# Mutating a nanobody against a clostridial DUF4829 domain

A phenylalanine on one of the strands of the target, a DUF4829 domain-containing protein from an unclassified Clostridium, offered its ring to the nanobody designed against it. All structures and binding effects described here were predicted by computation, and none was measured.

Target sequence: MKKLISILISIFLLGNVIYYKHNINMCKDMNYAVNRFFTEGIFNKYKLYKIDSKNVYFSNGEISFLKISGISYNSPYREVTYRVLVKKDSKGIWKIERVYEDNAFEK

Starting nanobody: EVQLVESGGGLVQAGGSLRLSCAASGSISGIYVGGWYRQAPGKQRVVVASIWDDGSTRYSNSVKGRFTISRDNAKNTVYLQMNSLKPEDTAVYYCWLFDDDLNFYWGQGTQVTVSS

Structure prediction before any mutation:
Amino acid sequence: MKKLISILISIFLLGNVIYYKHNINMCKDMNYAVNRFFTEGIFNKYKLYKIDSKNVYFSNGEISFLKISGISYNSPYREVTYRVLVKKDSKGIWKIERVYEDNAFEK
Amino acid sequence: EVQLVESGGGLVQAGGSLRLSCAASGSISGIYVGGWYRQAPGKQRVVVASIWDDGSTRYSNSVKGRFTISRDNAKNTVYLQMNSLKPEDTAVYYCWLFDDDLNFYWGQGTQVTVSS
């Protein structure tokens, strides 16, 4: 009984490690990393119901700058546009570096 | 409206040095991240260096140890000190920058030519 429980716990832990590594590796795709950031998380103040538009304005392989639009999941539940800078780390993983809410016009 | 103006390019012999400057033509909220890329005729553009608001820097392997990127926050200016120049450094060098509000600015480029 204790041997079987220990084996099951080990399989569960290994499965979680494999799943976690897979999700991090998926962020080698910039689109995956951006989509995940704006559509997932229960405490995500930038969360959107869906991404209505995504436009890349600058990319040099180490950073990318995008404008992301959609209806905010948070009050006041309106269309928002974010200016987003993403940065690729030394392992090739894309992460959101900075998000700035657009003021309804382009500077 | 606001644009970046590059200066300091020119012709130099191999082993020589140049200092490029990149300044905004108007008011910006500050430099969040800025950098340089270069493009030789008929070739793809190549990342050279970047500098971030915390002072951290990144360099391509081809320029590490020879080039130094720096910034002057009072002048909203980014610099590229290029030492030990080689003919393969010959290119048009372009400056780019994001301000603290993530507005994007770029320049028209400055020619750097390194003779053997």

That phenylalanine was F58, with residues numbered sequentially along each chain rather than by an antibody scheme. With I63, F65 and L85 it formed a hydrophobic patch, bordered by the target's R83, K87, E97, R98 and Y100. The binder covered the patch mainly with CDR3, supported by Y32 of CDR1 and W52 of CDR2. In each round, a script mutated the best design so far, the baseline.

## Round 1: F104K

F104K ranked far lower than the starting design. The binder's F104, in CDR3, had packed against target F58, and with lysine there was no reliable pose. A flexible, charged side chain was probably a poor partner for the ring.

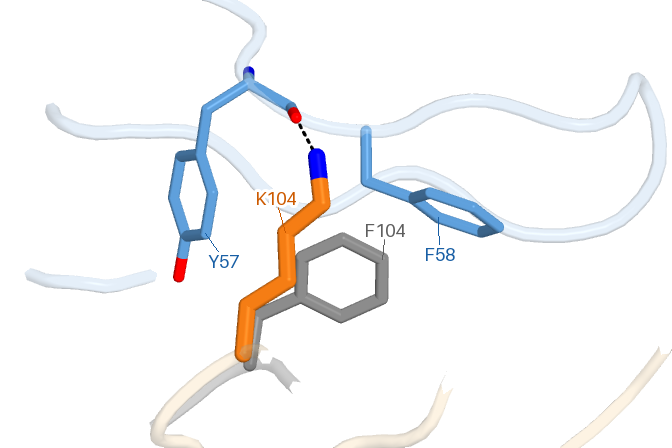
F104K beside target Y57 and F58, with the old side chain in gray, the new one in orange and target residues in blue. Dashes in these pictures mark polar contacts in a single prediction; the text goes by what most predictions agree on, which may be fewer bonds.

## Round 2: F104I

F104I was inferior by the score. Isoleucine still reached target F58, though binder L102 lost its contact with target V84. Hydrophobicity apparently preserved the pose without replacing the broad aromatic face.

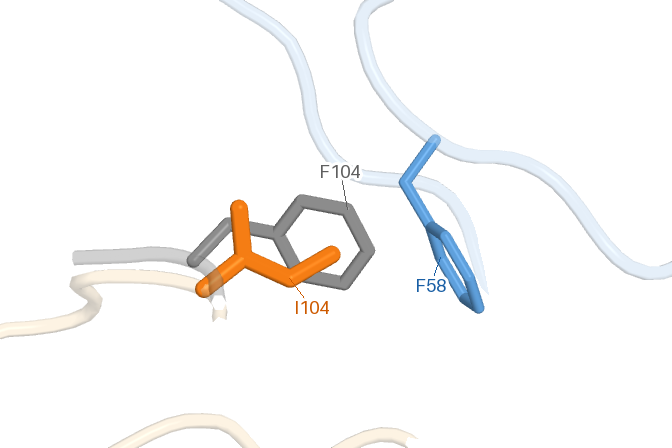
F104I with target F58.

## Round 3: Y32K/W96Y

With Y32K/W96Y, the modelled interface deteriorated sharply. Binder Y32 had lain against target L85, E97 and R98, hydrogen-bonding to E97, while W96 in CDR3 had covered target F58 and I63. The variant could not be placed with confidence, and neither mutation could be blamed alone.

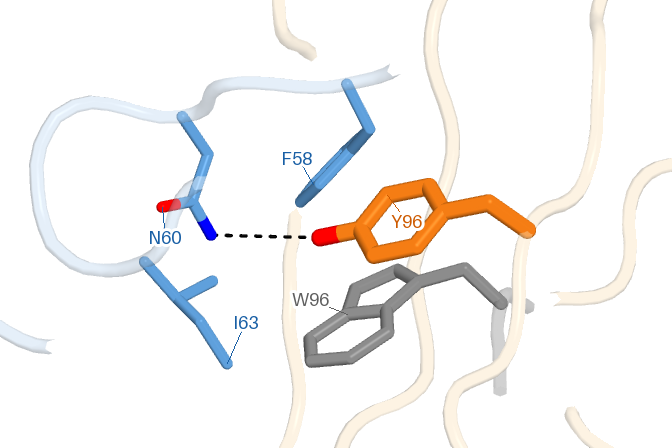
W96Y near target F58, N60 and I63.

## Round 4: F98V/N103Q

The CDR3 pair F98V/N103Q ranked lower. Binder F98 had spanned target F58, I63, F65 and L85, whereas valine made no consistent contact. Glutamine, like the asparagine before it, only grazed target R83. Binder L102 and F104 picked up target V99 and F65, respectively, and the cost of each mutation remained unresolved.

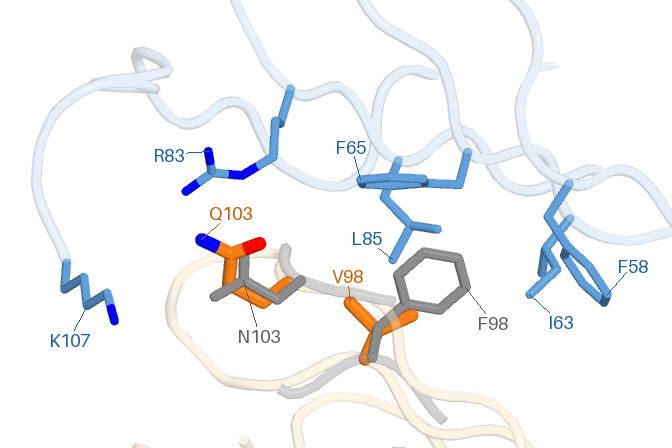
F98V/N103Q with target F58, I63, F65, R83 and L85.

## Round 5: F104R

F104R was computed to be strongly unfavorable. As with lysine, replacing the ring that met target F58 left no dependable pose, suggesting that this position tolerated positive charge poorly.

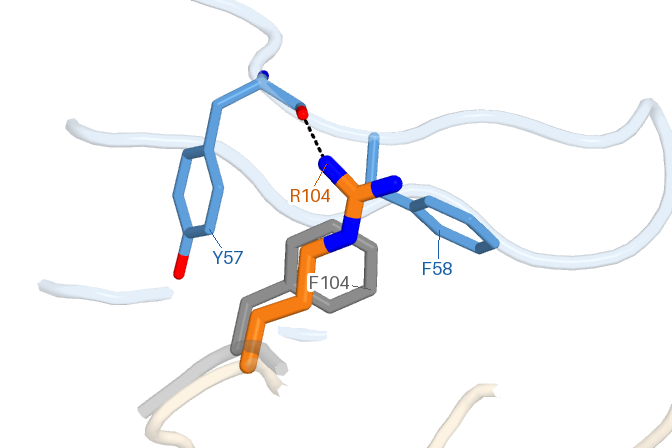
F104R beside target Y57 and F58.

## Round 6: D101N/L102V

D101N/L102V was superior by the score and became the baseline. In CDR3, N101 kept the aspartate's backbone hydrogen bond to target R83 and its packing on Y100. V102 retained the leucine's contacts with target R83, R98 and Y100, exchanged V84 and L85 for F65, and added a backbone hydrogen bond to R83. Binder F104 also gained target F65, while W52 lost L85. The shorter side chain may have let the loop settle against the strand, but removing the neighboring charge could also have contributed.

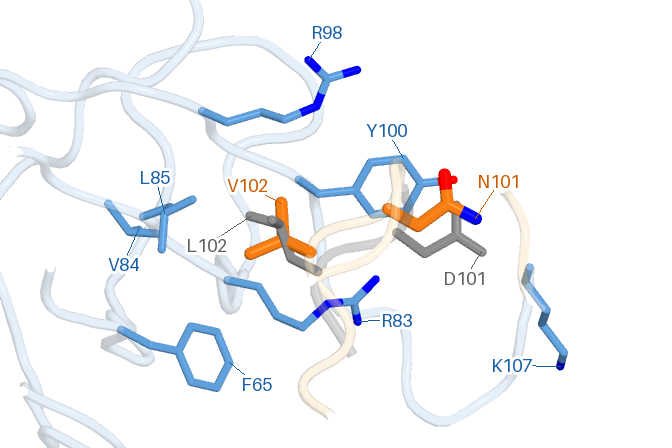
D101N/L102V among target F65, R83, V84, L85, R98 and Y100.

## Round 7: R58G/N103G

R58G/N103G ranked far below the new baseline, with no trustworthy pose. The binder's R58, in CDR2, had formed a salt bridge with target E62 and a hydrogen bond to the K88 backbone, while N103 had only brushed target R83. Lost polar contacts or the flexibility of two glycines might have been responsible.

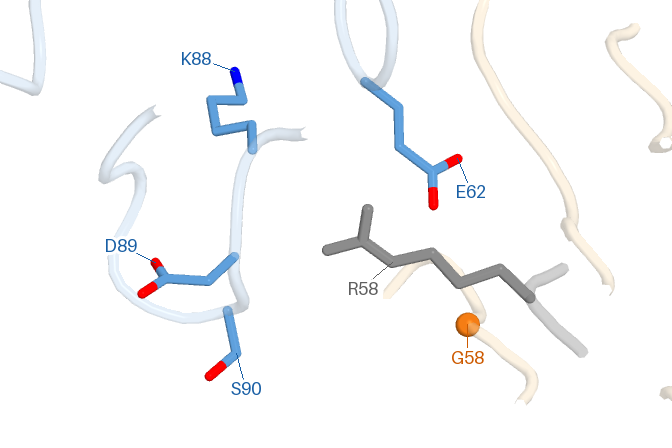
R58G near target E62, K88, D89 and S90.

## Round 8: N103R

N103R left the score essentially unchanged and was not kept. The arginine reached farther than asparagine, packing against target R83 and E106, but put its positive charge close to that of R83. Packing and repulsion may have cancelled.

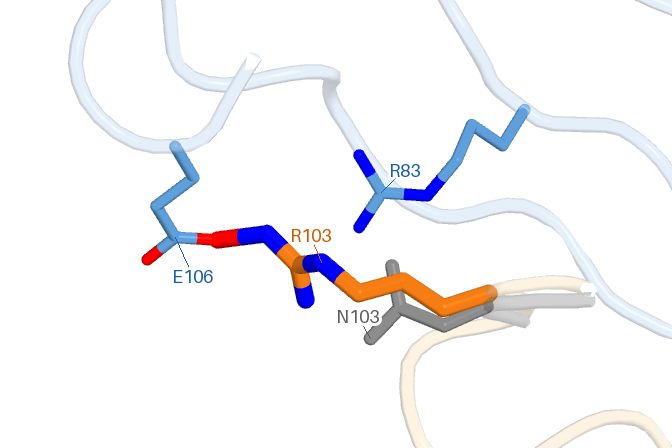
N103R with target R83 and E106.

## Round 9: V102T

The modelled interface deteriorated greatly with V102T. Threonine kept the backbone hydrogen bond to target R83 and the contact with F65, but no longer packed against R83, R98 or Y100. Because it is nearly the shape of valine, the likely problem was a hydroxyl where a methyl had met the ring and aliphatic stems of those residues.

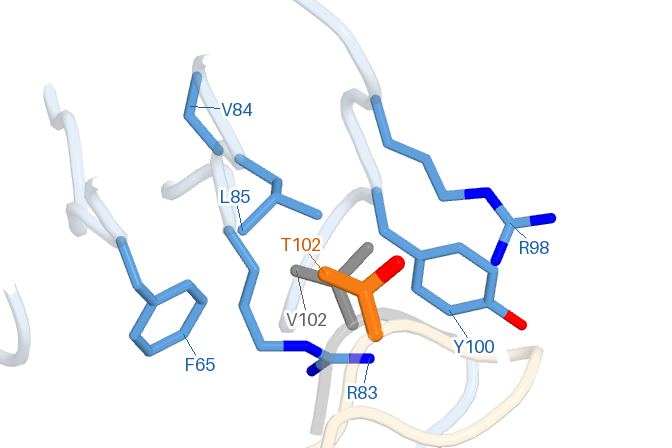
V102T among target F65, R83, R98 and Y100.

## Round 10: W52Y

W52Y was much inferior by the score. The CDR2 tryptophan had rested on target I63, K87 and E97, and tyrosine gave no convincing pose. Aromaticity alone was apparently insufficient, perhaps because a single ring covered less surface.

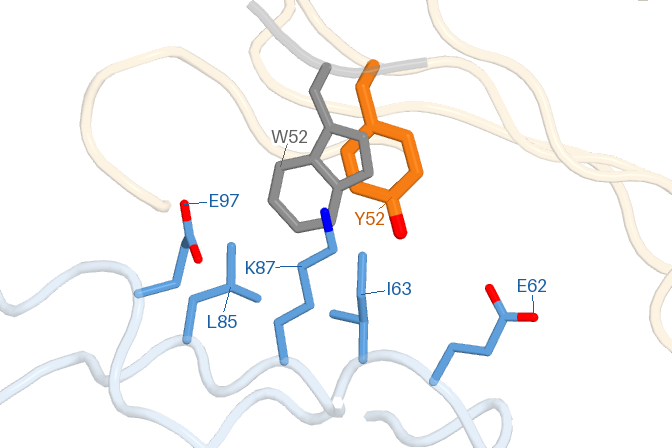
W52Y beside target I63, K87 and E97.

## Round 11: F98A

F98A ranked about level with the baseline, which stayed in place. Alanine touched only F65 of the target's hydrophobic patch, and binder S50 lost a hydrogen bond and R58 its packing with target E62. However, binder Y37 gained target F58, W52 regained L85, and W96 reached F65. Neighbors seemed able to compensate for the missing ring.

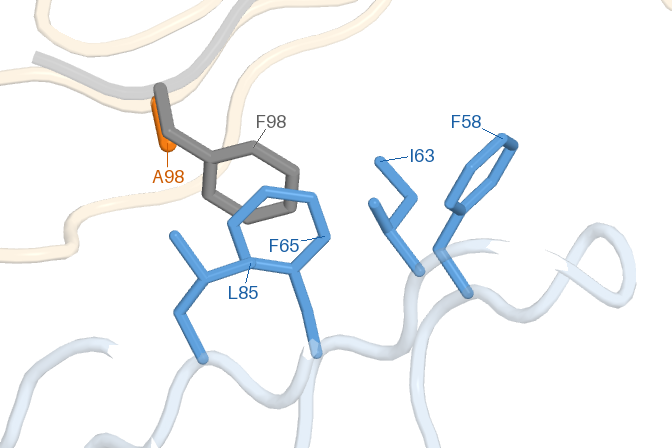
F98A with target F58, I63, F65 and L85.

## Round 12: W52S

W52S was computed to be highly unfavorable. Removing the indole that lay on target I63, K87 and E97 left the pose uncertain. Together with the tyrosine result, this pointed to a need for tryptophan's full surface.

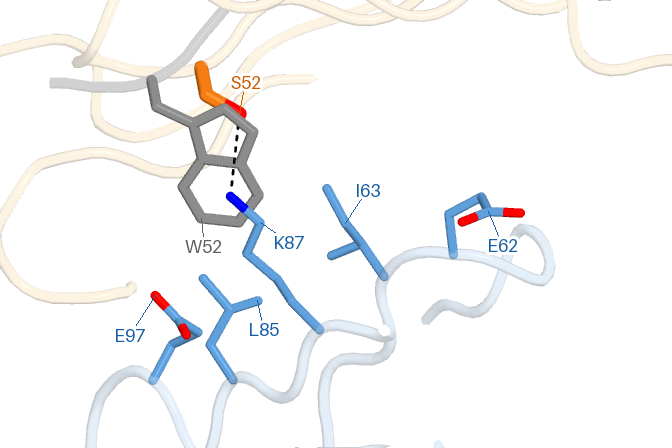
W52S beside target I63, K87 and E97.

## Round 13: F98I

With F98I the modelled interface improved, and the mutation was carried forward. Isoleucine kept only target L85 among the ring's partners, but binder Y37 gained target F58, V102 gained V84, and N103 formed a hydrogen bond to R83. The benefit may have come through these neighbors. Size alone could not explain it, since alanine had been neutral and valine, alongside N103Q, unfavorable.

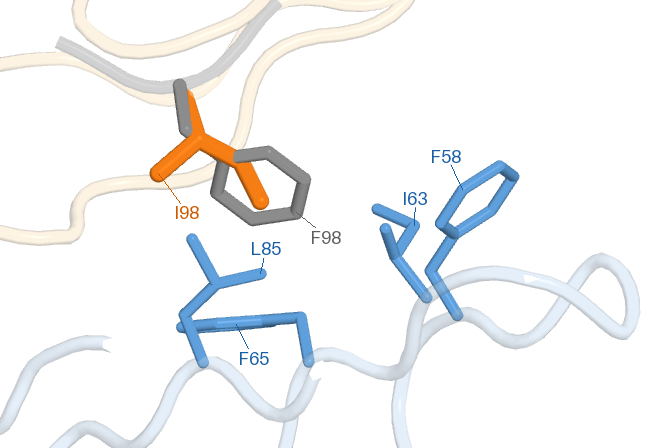
F98I with target F58, I63, F65 and L85.

## Round 14: R58E

R58E ranked lower. The binder's arginine had sat near the like charge of target K87 while hydrogen-bonding to the K88 backbone. Glutamate formed a salt bridge with K87 but lost that hydrogen bond, which may have mattered more than matching the charges.

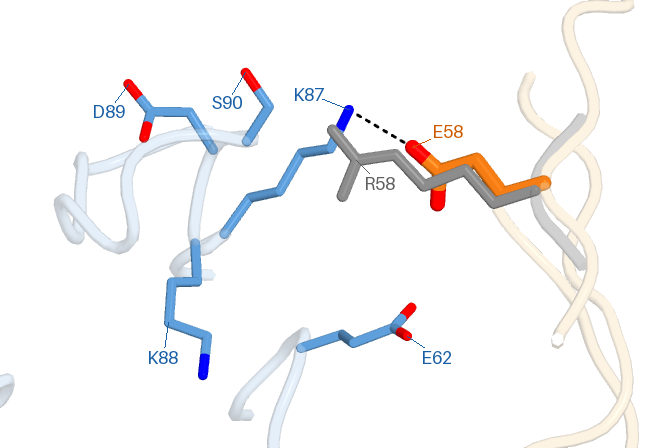
R58E near target E62, K87 and K88.

## Round 15: W96L

W96L was computed to be favorable and gave the next baseline. Tryptophan had packed on target F58 and I63, whereas leucine met Y57 and F58, and the pose shifted. In CDR1, binder Y32 left target L85 and E97, giving up its hydrogen bond to E97, and moved onto I63 and F65, while V33 reached F58. The smaller side chain probably allowed the nanobody to reseat around target F58.

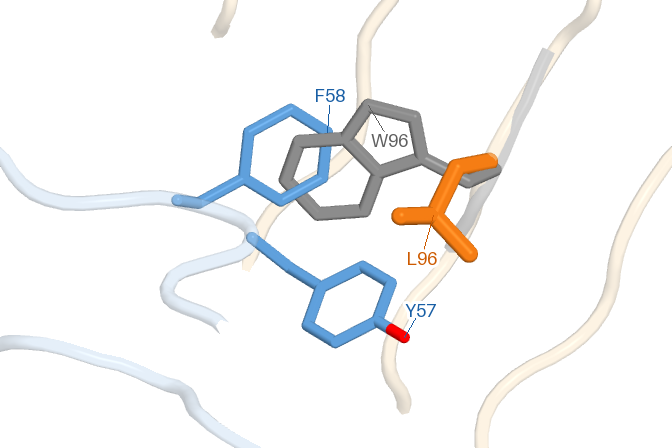
W96L with target Y57 and F58, the old binder laid onto the new pose.

## Round 16: N103G

N103G, this time alone, was far inferior by the score. Binder N103 now hydrogen-bonded to target R83, and glycine yielded no reliable pose. Since glycine had also featured in a poor variant before that bond formed, loosening of CDR3 may have contributed as well.

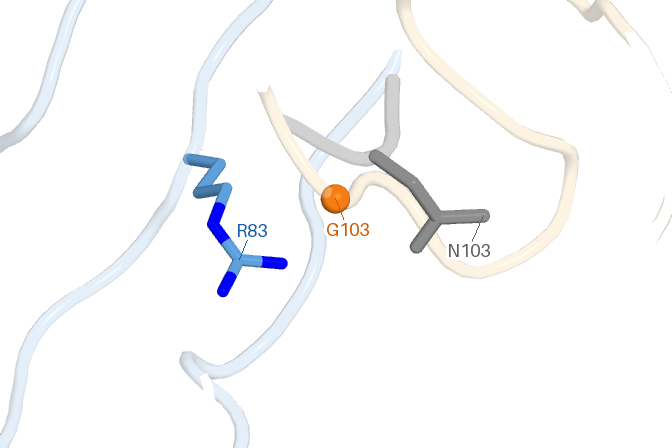
N103G beside target R83.

## Round 17: V102K

V102K ranked much lower. Lysine abandoned valine's packing on target F65, R83, R98 and Y100 and its backbone hydrogen bond to R83, instead touching L85 and making a backbone hydrogen bond to Y100. The loop rearranged: binder N101 replaced D100 in bonding to target R98, N103 lost its bond to R83, and F104 traded target K67 for F65 and Y100. A long cation was presumably ill suited to a spot flanked by two arginines.

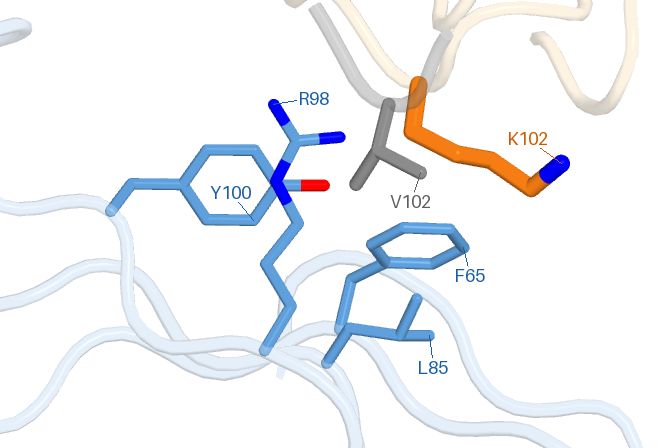
V102K with target F65, L85, R98 and Y100, the old binder laid onto the new pose.

## Round 18: R58N

The modelled interface deteriorated severely with R58N. In the shifted pose, binder R58 had packed on target N60 and hydrogen-bonded to its backbone, and with asparagine no confident placement emerged. Like glycine and glutamate, asparagine lacked arginine's long reach as a donor, a plausible common cause.

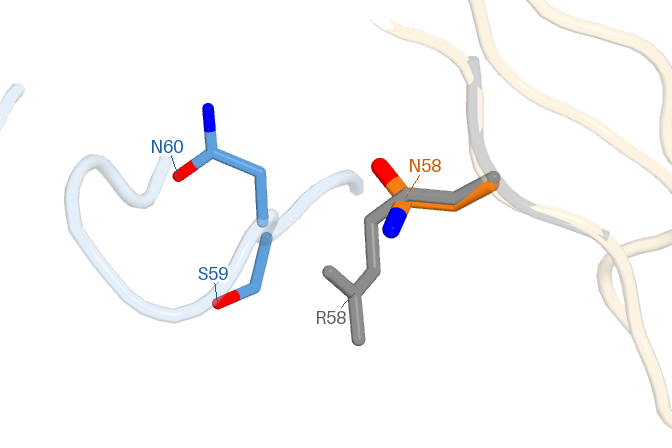
R58N near target S59 and N60, the variant laid onto the earlier design's pose.

## Round 19: L96E/F104Y

L96E/F104Y was computed to be very unfavorable, with no dependable pose. Binder L96 had packed on target Y57 and F58, and F104 on Y57, K67 and R83. A carboxylate against two aromatic rings was a likely liability, but its effect could not be separated from that of the tyrosine's hydroxyl.

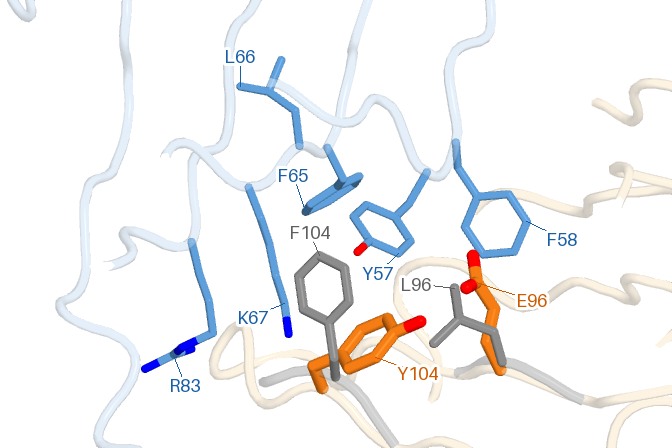
L96E/F104Y with target Y57, F58, F65, K67 and R83, the variant laid onto the earlier design's pose.

## The resulting design: W96L/F98I/D101N/L102V

The best design was the baseline from round 15. It ranked far higher than the start and had a confidently predicted interface, with all its mutations in CDR3.

Final nanobody: EVQLVESGGGLVQAGGSLRLSCAASGSISGIYVGGWYRQAPGKQRVVVASIWDDGSTRYSNSVKGRFTISRDNAKNTVYLQMNSLKPEDTAVYYCLLIDDNVNFYWGQGTQVTVSS

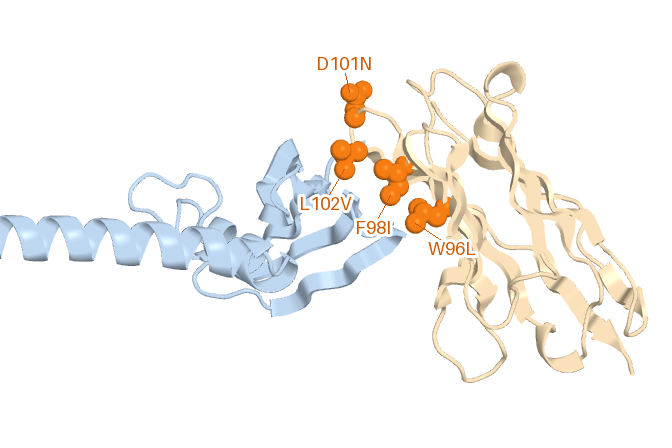
The final complex, with the target in pale blue, the binder in pale orange and side chains that differ from the start as orange spheres.

## What the predictions favored on this target

The predictions favored a hydrophobic enclosure of target F58, supplied mainly by binder V33, Y37, V47, W52, L96 and I98, with Y32 covering target I63 and F65 and hydrogen-bonding to K87. Binder positions 96 and 98 did best with medium-sized aliphatic side chains. Elsewhere large rings were preferred: tryptophan at 52, and phenylalanine at 104, which joined Y37, L96 and W106 against target Y57.

Around target R83 and R98, the models favored backbone hydrogen bonds from binder residues 100 to 102, with a compact, nonpolar valine at 102, introduced together with N101. Asparagine at binder 103 supplied a hydrogen bond to target R83, and arginine at binder 58 reached the target backbone.

The changes to avoid for predicted binding were positive charge at binder 102 or 104, a hydroxyl at 102, a smaller residue at 52, glycine at 103, and shortening the arginine at 58, even in exchange for a salt bridge.